Fitting a nanobody to a chalcone-flavanone isomerase

The site on this chalcone-flavanone isomerase from Planctomycetota mixes exposed hydrophobic side chains with charges of both signs, spread over helix, strand and loop. A binder has to cover the greasy parts without stripping water from a charge that it then leaves unpartnered.

Target: MLRRVLLCFFMFASIASTVHAEMGSQLKIGEQVLQLNGAGVRTKTFVQIYESGLYLQTPTQNAKAVLDGDELMAIRVRITSGFVNRASLVASLQEGLAQSTNGKPETLARETEQLQQALRDEVKKNDVFDFVYVPNKGLHVLKNGKVQGMIPGLAFKQALFGVWLSDSPVDKELRQAMLAGKHSSY

Starting nanobody: QVQLVESGGGPVEAGGSLRLSCAASGRISSSITLAWFRQAPGKEREFLSVLDWLLGAVSIADSVKGRFTMSRDPAKITVYLQMNGLKPEDTAVYYCAAIRKDTGSSTVRESLFDDWGQGTQVTVSS

Every structure and outcome here is a computer's prediction, and none has been measured at the bench. Numbering runs sequentially along each chain and follows no antibody scheme. Each variant is made from the best design so far, the working design, and compared with it.

1. L55G/G104T. Leu55, in the binder's CDR2, rests on the target's Val47, Phe83 and Val84, while Gly104 in CDR3 only grazes target Arg42, Thr43, Val170 and Asp171. The calculations indicate that the pair strongly disfavors complex formation. No reliable pose emerges. Glycine probably leaves the hydrophobic patch uncovered, though the threonine may share the blame.

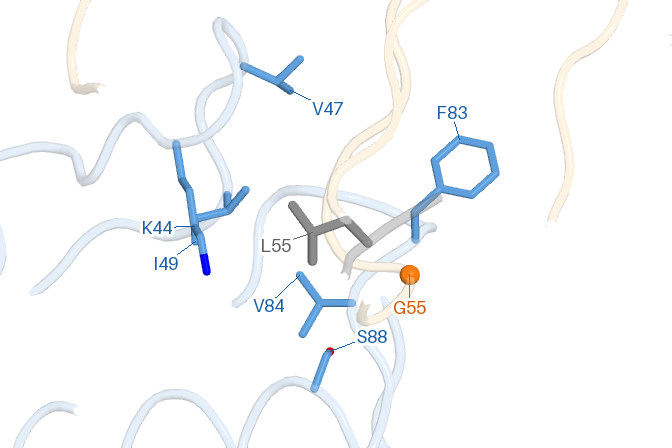
L55G beside target Val47, Phe83 and Val84, with the old side chain gray, the new one orange and the target's residues blue. Each close-up shows one of several predicted models, with close polar atoms joined by dashes; the text follows the consensus of the predictions, so the two can differ.

2. L51I/L55Q. The binder's Leu51, in CDR2, just brushes target Phe46, and Leu55 covers the Val47, Phe83 and Val84 patch. With these edits, the binder is expected to bind less tightly, and its placement becomes uncertain. Glutamine restores length at 55, but its amide is presumably a poor partner for a nonpolar surface.

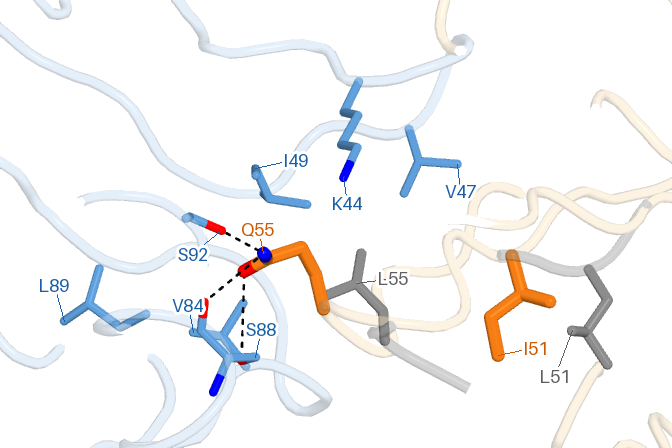
L55Q and L51I with target Lys44, Val47, Ile49 and Val84.

3. L55I/S105K. Leu55 again starts on that patch, and the binder's Ser105, in CDR3, lies at the fringe of target Thr43, Thr45 and Phe46. Relative to the working design, the pair seems to disfavor complex formation, leaving no dependable pose. Isoleucine is as greasy as leucine, so either its shape matters or the lysine is unwelcome near the target's basic Arg42 and Lys44.

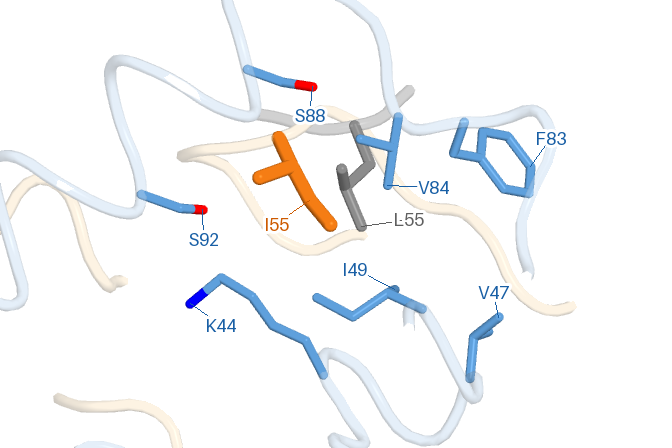
L55I with target Val47, Ile49, Phe83 and Val84.

4. L55D/S59G. Both binder residues make packing contacts from CDR2, Leu55 with the hydrophobic patch and Ser59 with target Phe46. The calculations put this variant at a large disadvantage in forming the complex, and cannot place it with confidence. Burying a carboxylate against valine and phenylalanine is likely costly, and glycine may also loosen the loop.

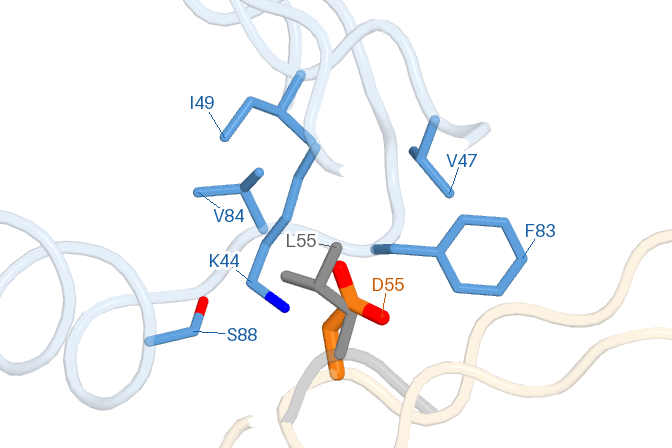
L55D, laid onto the earlier design's pose, with target Val47, Phe83 and Val84.

5. S31D/L55K. The binder's Ser31, in CDR1, hydrogen-bonds to target Glu95, and Leu55 has its usual nonpolar partners. This variant is expected to bind far less tightly, and it has no settled pose. Either edit could be responsible, since aspartate would face another acid and lysine would bring charge to the patch, close to target Lys44.

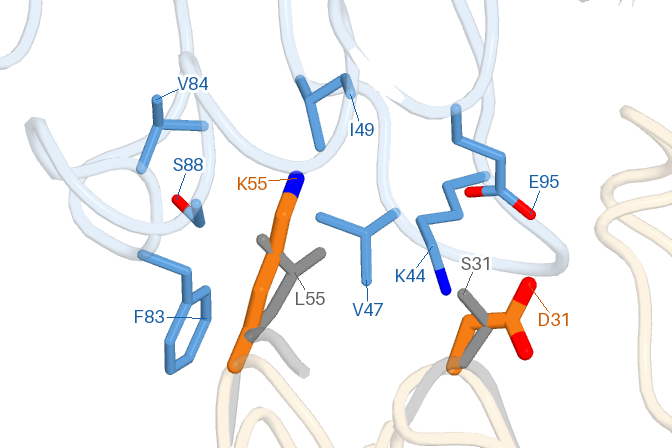
L55K and S31D, laid onto the earlier design's pose, with target Lys44, Val47, Phe83 and Glu95.

6. D102Y/G104K/S105T. In the binder's CDR3, Asp102 forms a salt bridge with target Arg42, while Gly104 and Ser105 touch the target only lightly. Against the working design, the trio seems to weigh heavily against complex formation. No trustworthy pose remains. Removing an acid and adding a base beside the target's arginine is a plausible cause.

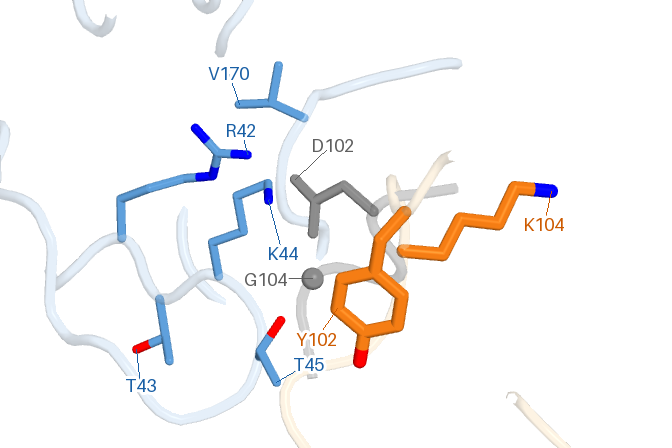
D102Y and G104K with target Arg42, Thr43, Lys44 and Val170.

7. L55N/G104S. The binder's Leu55 sits on target Val47, Phe83 and Val84, and Gly104 skims the surface around target Asp171. The calculations indicate a much less favorable complex, with no well-defined geometry. I suspect the asparagine, another polar group on nonpolar ground, but the serine's effect cannot be separated here.

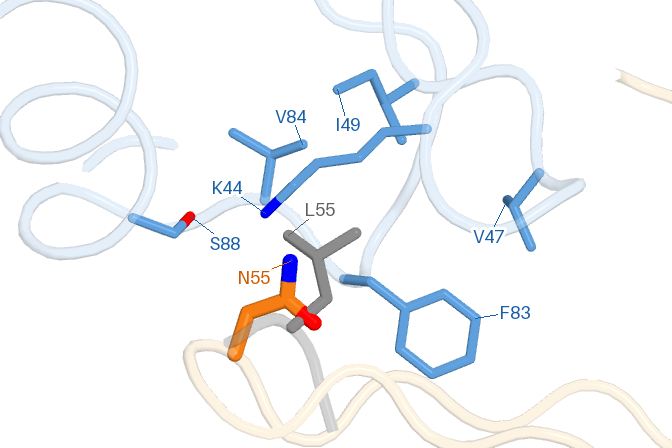
L55N with target Val47, Phe83, Val84 and Ser88.

8. L54Y. The binder's Leu54, in CDR2, leans on Ser88 and Ala91 of a target helix. With tyrosine there, the binder is expected to bind less tightly, and the pose becomes unreliable. A long, rigid ring may be hard to accommodate so close to the helix. The starting sequence is still the working design.

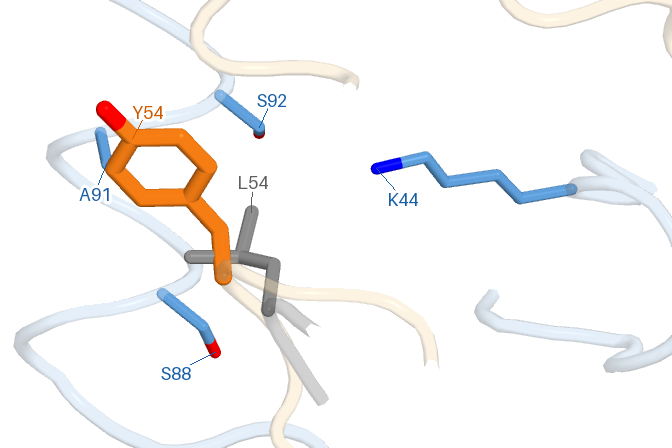
L54Y with target Lys44, Ser88, Ala91 and Ser92.

9. L51F. The binder's Leu51 has only its glancing contact with target Phe46. Relative to the working design, phenylalanine seems to favor complex formation greatly, and the edit is carried forward. Phe51 itself makes no steady contact with the target. Instead, binder Thr33 and Asp52 now pack against target Thr45, with Asp52 also hydrogen-bonding to it. Packing is lost between binder Asp52 and target Lys44, Ala57 and target Phe83, and Ser59 and target Phe46. The effect looks indirect, perhaps a reseating of CDR2, and the contacts alone do not explain its size.

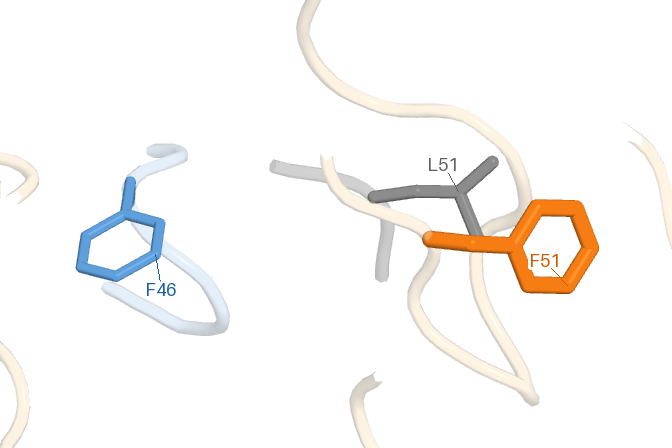
L51F with target Phe46.

10. L55I. In the new working design, the binder's Leu55 lies against target Lys44 and Phe83. The calculations indicate that isoleucine strongly disfavors complex formation, and no credible pose survives. This time the edit stands alone, so hydrophobicity is evidently not enough. Branching next to the backbone probably costs either leucine's reach or the loop's conformation.

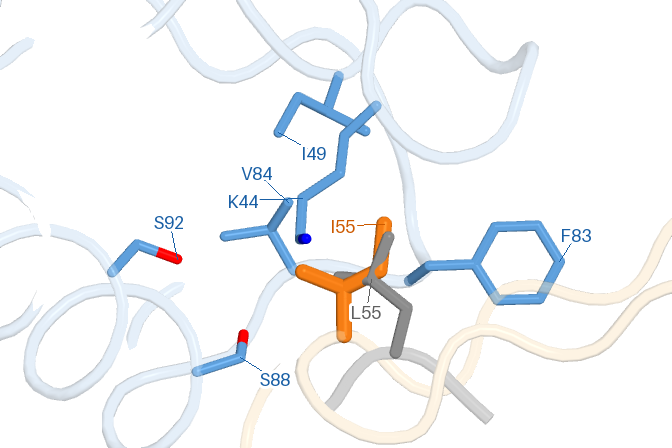
L55I with target Lys44, Ile49, Phe83 and Val84.

11. T33S/G104S/S105D. The binder's Thr33, in CDR1, packs against and hydrogen-bonds to target Thr45. Gly104 grazes target Thr43, and Ser105 rests on target Phe46. With these edits, the binder is expected to bind more tightly, and all three are kept. Ser33 retains the hydrogen bond, Ser104 meets target Asp171, and Asp105 makes a main-chain hydrogen bond with target Phe46. Binder Thr103 makes another with target Thr45, while Asp102 trades its bond to that residue's backbone for a salt bridge with target Lys44. Binder Phe113 leaves target Phe46. CDR3 appears to pair better with the target loop, though no single edit can be credited. Serine at 104 is evidently tolerable here, which fits with asparagine being the problem in variant 7.

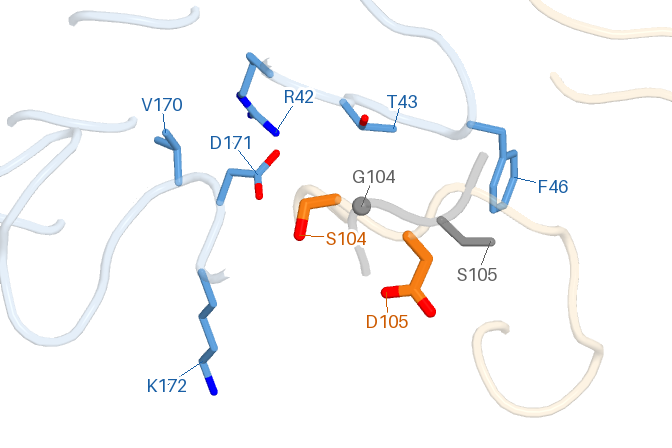
G104S and S105D with target Arg42, Thr43, Phe46 and Asp171.

12. L54I/T103V. The binder's Leu54 now touches target Ala91, and Thr103 holds target Thr45 backbone to backbone. Compared with the working design, the pair seems to favor complex formation, and both edits are carried forward. Ile54 nestles among target Lys44, Ser88, Ala91, Ser92 and Glu95, and Val103 preserves the main-chain bond. Binder Asp105 gains packing on target Phe46, although Ser33 loses its hydrogen bond and Asp102 comes close to the like charge of target Glu95. The broader fit of isoleucine is an appealing explanation, but valine may help too by favoring an extended backbone.

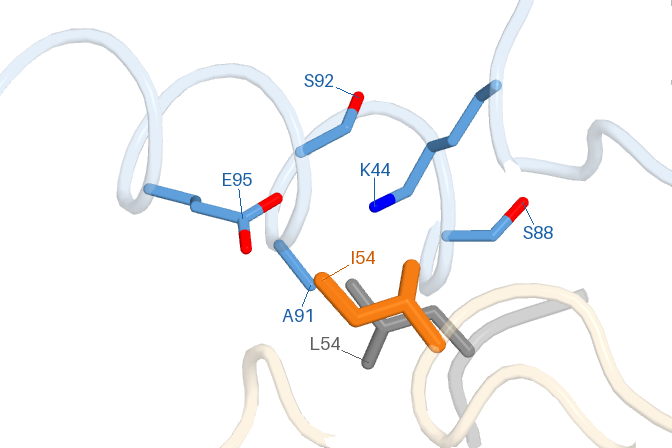
L54I with target Lys44, Ser88, Ala91, Ser92 and Glu95.

13. I54M/V103Q/L112Y. The binder's Ile54 fills its niche by the helix, Val103 bonds to the backbone of target Thr45, and Leu112 in CDR3 lies on target Phe46. The calculations indicate a large setback for complex formation. Gln103 and Tyr112 keep those contacts, and the Ser33 hydrogen bond returns, but Met54 reaches only target Ala91 and Ser92. Binder Asp102 loses its bridge to target Lys44, and Asp105 lets go of target Phe46. Thinner helix packing and a displaced CDR3 probably both contribute.

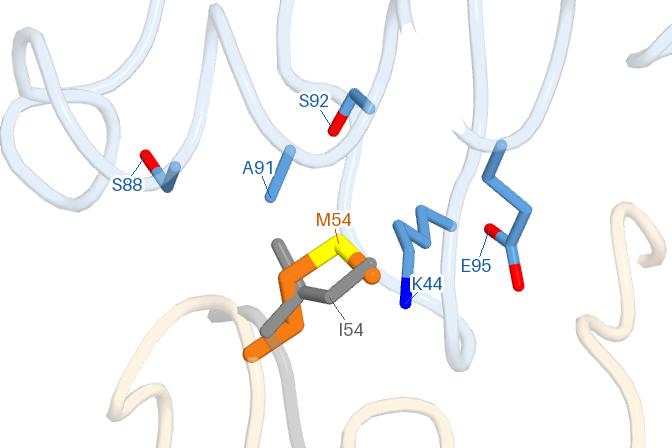
I54M with target Lys44, Ser88, Ala91, Ser92 and Glu95.

14. D52E/D102E. The binder's Asp52 bridges to target Lys44 and hydrogen-bonds to Thr45, while Asp102 bridges to target Arg42 and Lys44 beside Glu95. With both acids lengthened, the binder is expected to bind much less tightly. The salt bridges persist, but the hydrogen bond from position 52 goes. Binder Val50 loses target Thr45, and Ile54 loses target Lys44 and Ala91. New packing on the target's Phe46 and Phe83 apparently does not compensate. The extra methylenes may push neighboring residues out of register.

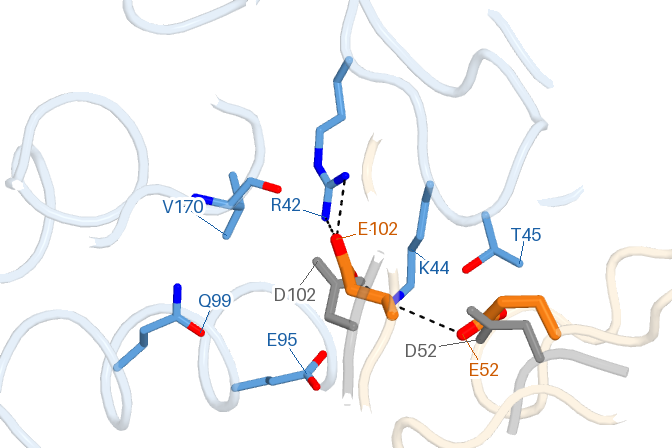
D102E and D52E with target Arg42, Lys44, Thr45 and Glu95.

15. I99L/D102P/S104E. In the binder's CDR3, Ile99 brushes target Phe46, Asp102 holds its salt bridges, and Ser104 rests against target Asp171. Relative to the working design, these edits seem to disfavor complex formation severely, and the pose is left undetermined. Proline removes the charge and constrains the backbone, while glutamate would sit near a target acid. Either could be enough.

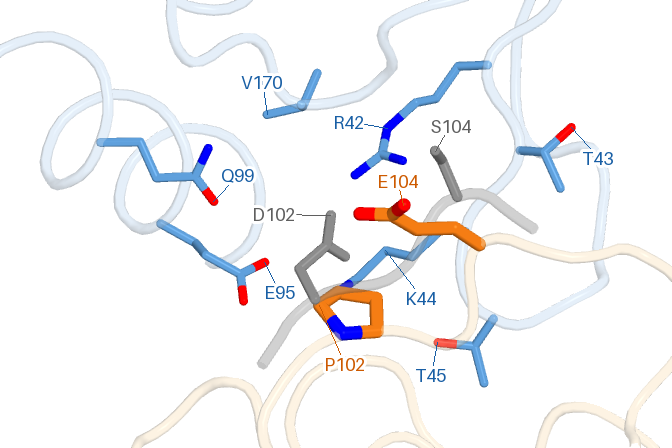
S104E and D102P, laid onto the earlier design's pose, with target Arg42, Lys44, Thr45 and Val170.

16. D102G/D105I/V108Y. The binder's Asp102 pairs with target Arg42 and Lys44, Asp105 bonds to and packs on target Phe46, and Val108 lies against the same ring. The calculations indicate that the trio strongly disfavors complex formation, with no convincing pose. CDR3 likely suffers from losing these acids next to the target's basic residues, and tyrosine may crowd Phe46.

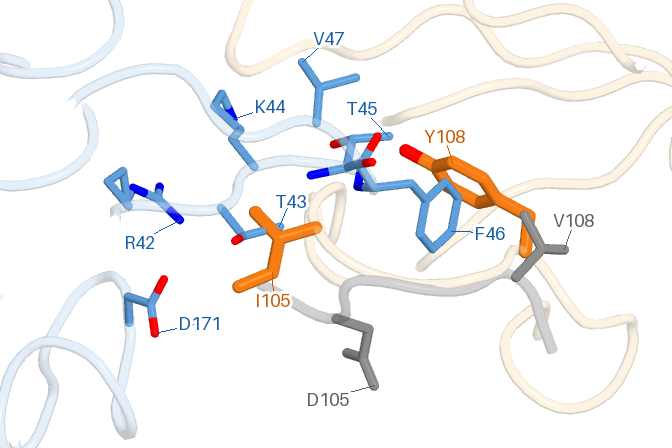
D105I and V108Y, laid onto the earlier design's pose, with target Arg42, Lys44, Thr45 and Phe46.

The best design overall is variant 12, which carries T33S/L51F/L54I/T103V/G104S/S105D. Its modelled interface is confident, and it is predicted to bind far better than the starting nanobody.

Final nanobody: QVQLVESGGGPVEAGGSLRLSCAASGRISSSISLAWFRQAPGKEREFLSVFDWILGAVSIADSVKGRFTMSRDPAKITVYLQMNGLKPEDTAVYYCAAIRKDVSDSTVRESLFDDWGQGTQVTVSS

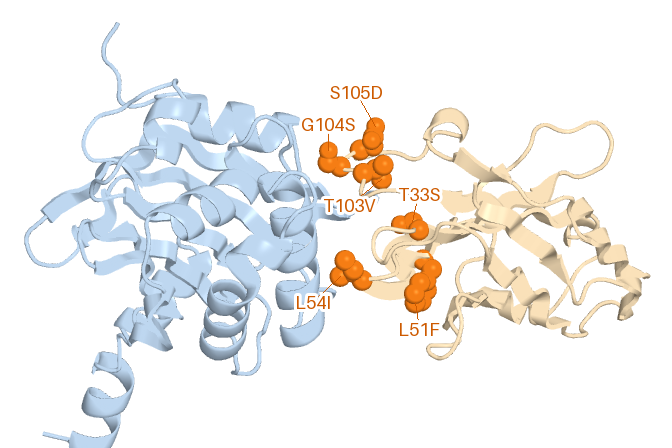
The final complex, with the target pale blue, the binder pale orange and the side chains that differ from the start as orange spheres.

For this target, the predictions favor a binder that grips the stretch from Arg42 to Phe46 with CDR2 and CDR3. They favor short acids at binder positions 52 and 102, with Asp52 engaging target Lys44 and Thr45, and Asp102 engaging Arg42 and Lys44. Every variant replacing either fares worse, even with glutamate, though always alongside another edit. Binder Val103 and Asp105 supply main-chain bonds to target Thr45 and Phe46, and Val50, Val108 and Leu112 give Phe46 aliphatic cover. Small polar serines at binder 31 and 104 suit target Glu95 and Asp171.

In CDR2, the predictions favor leucine specifically at 55, against target Phe83 and Lys44, and a compact aliphatic residue at 54, with isoleucine in the best design. They also favor phenylalanine at 51, which seems to act without steadily touching the target. They argue against glycine, polar, charged or beta-branched residues at 55, against tyrosine and perhaps methionine at 54, and more tentatively against lysines in CDR3 near the target's basic residues.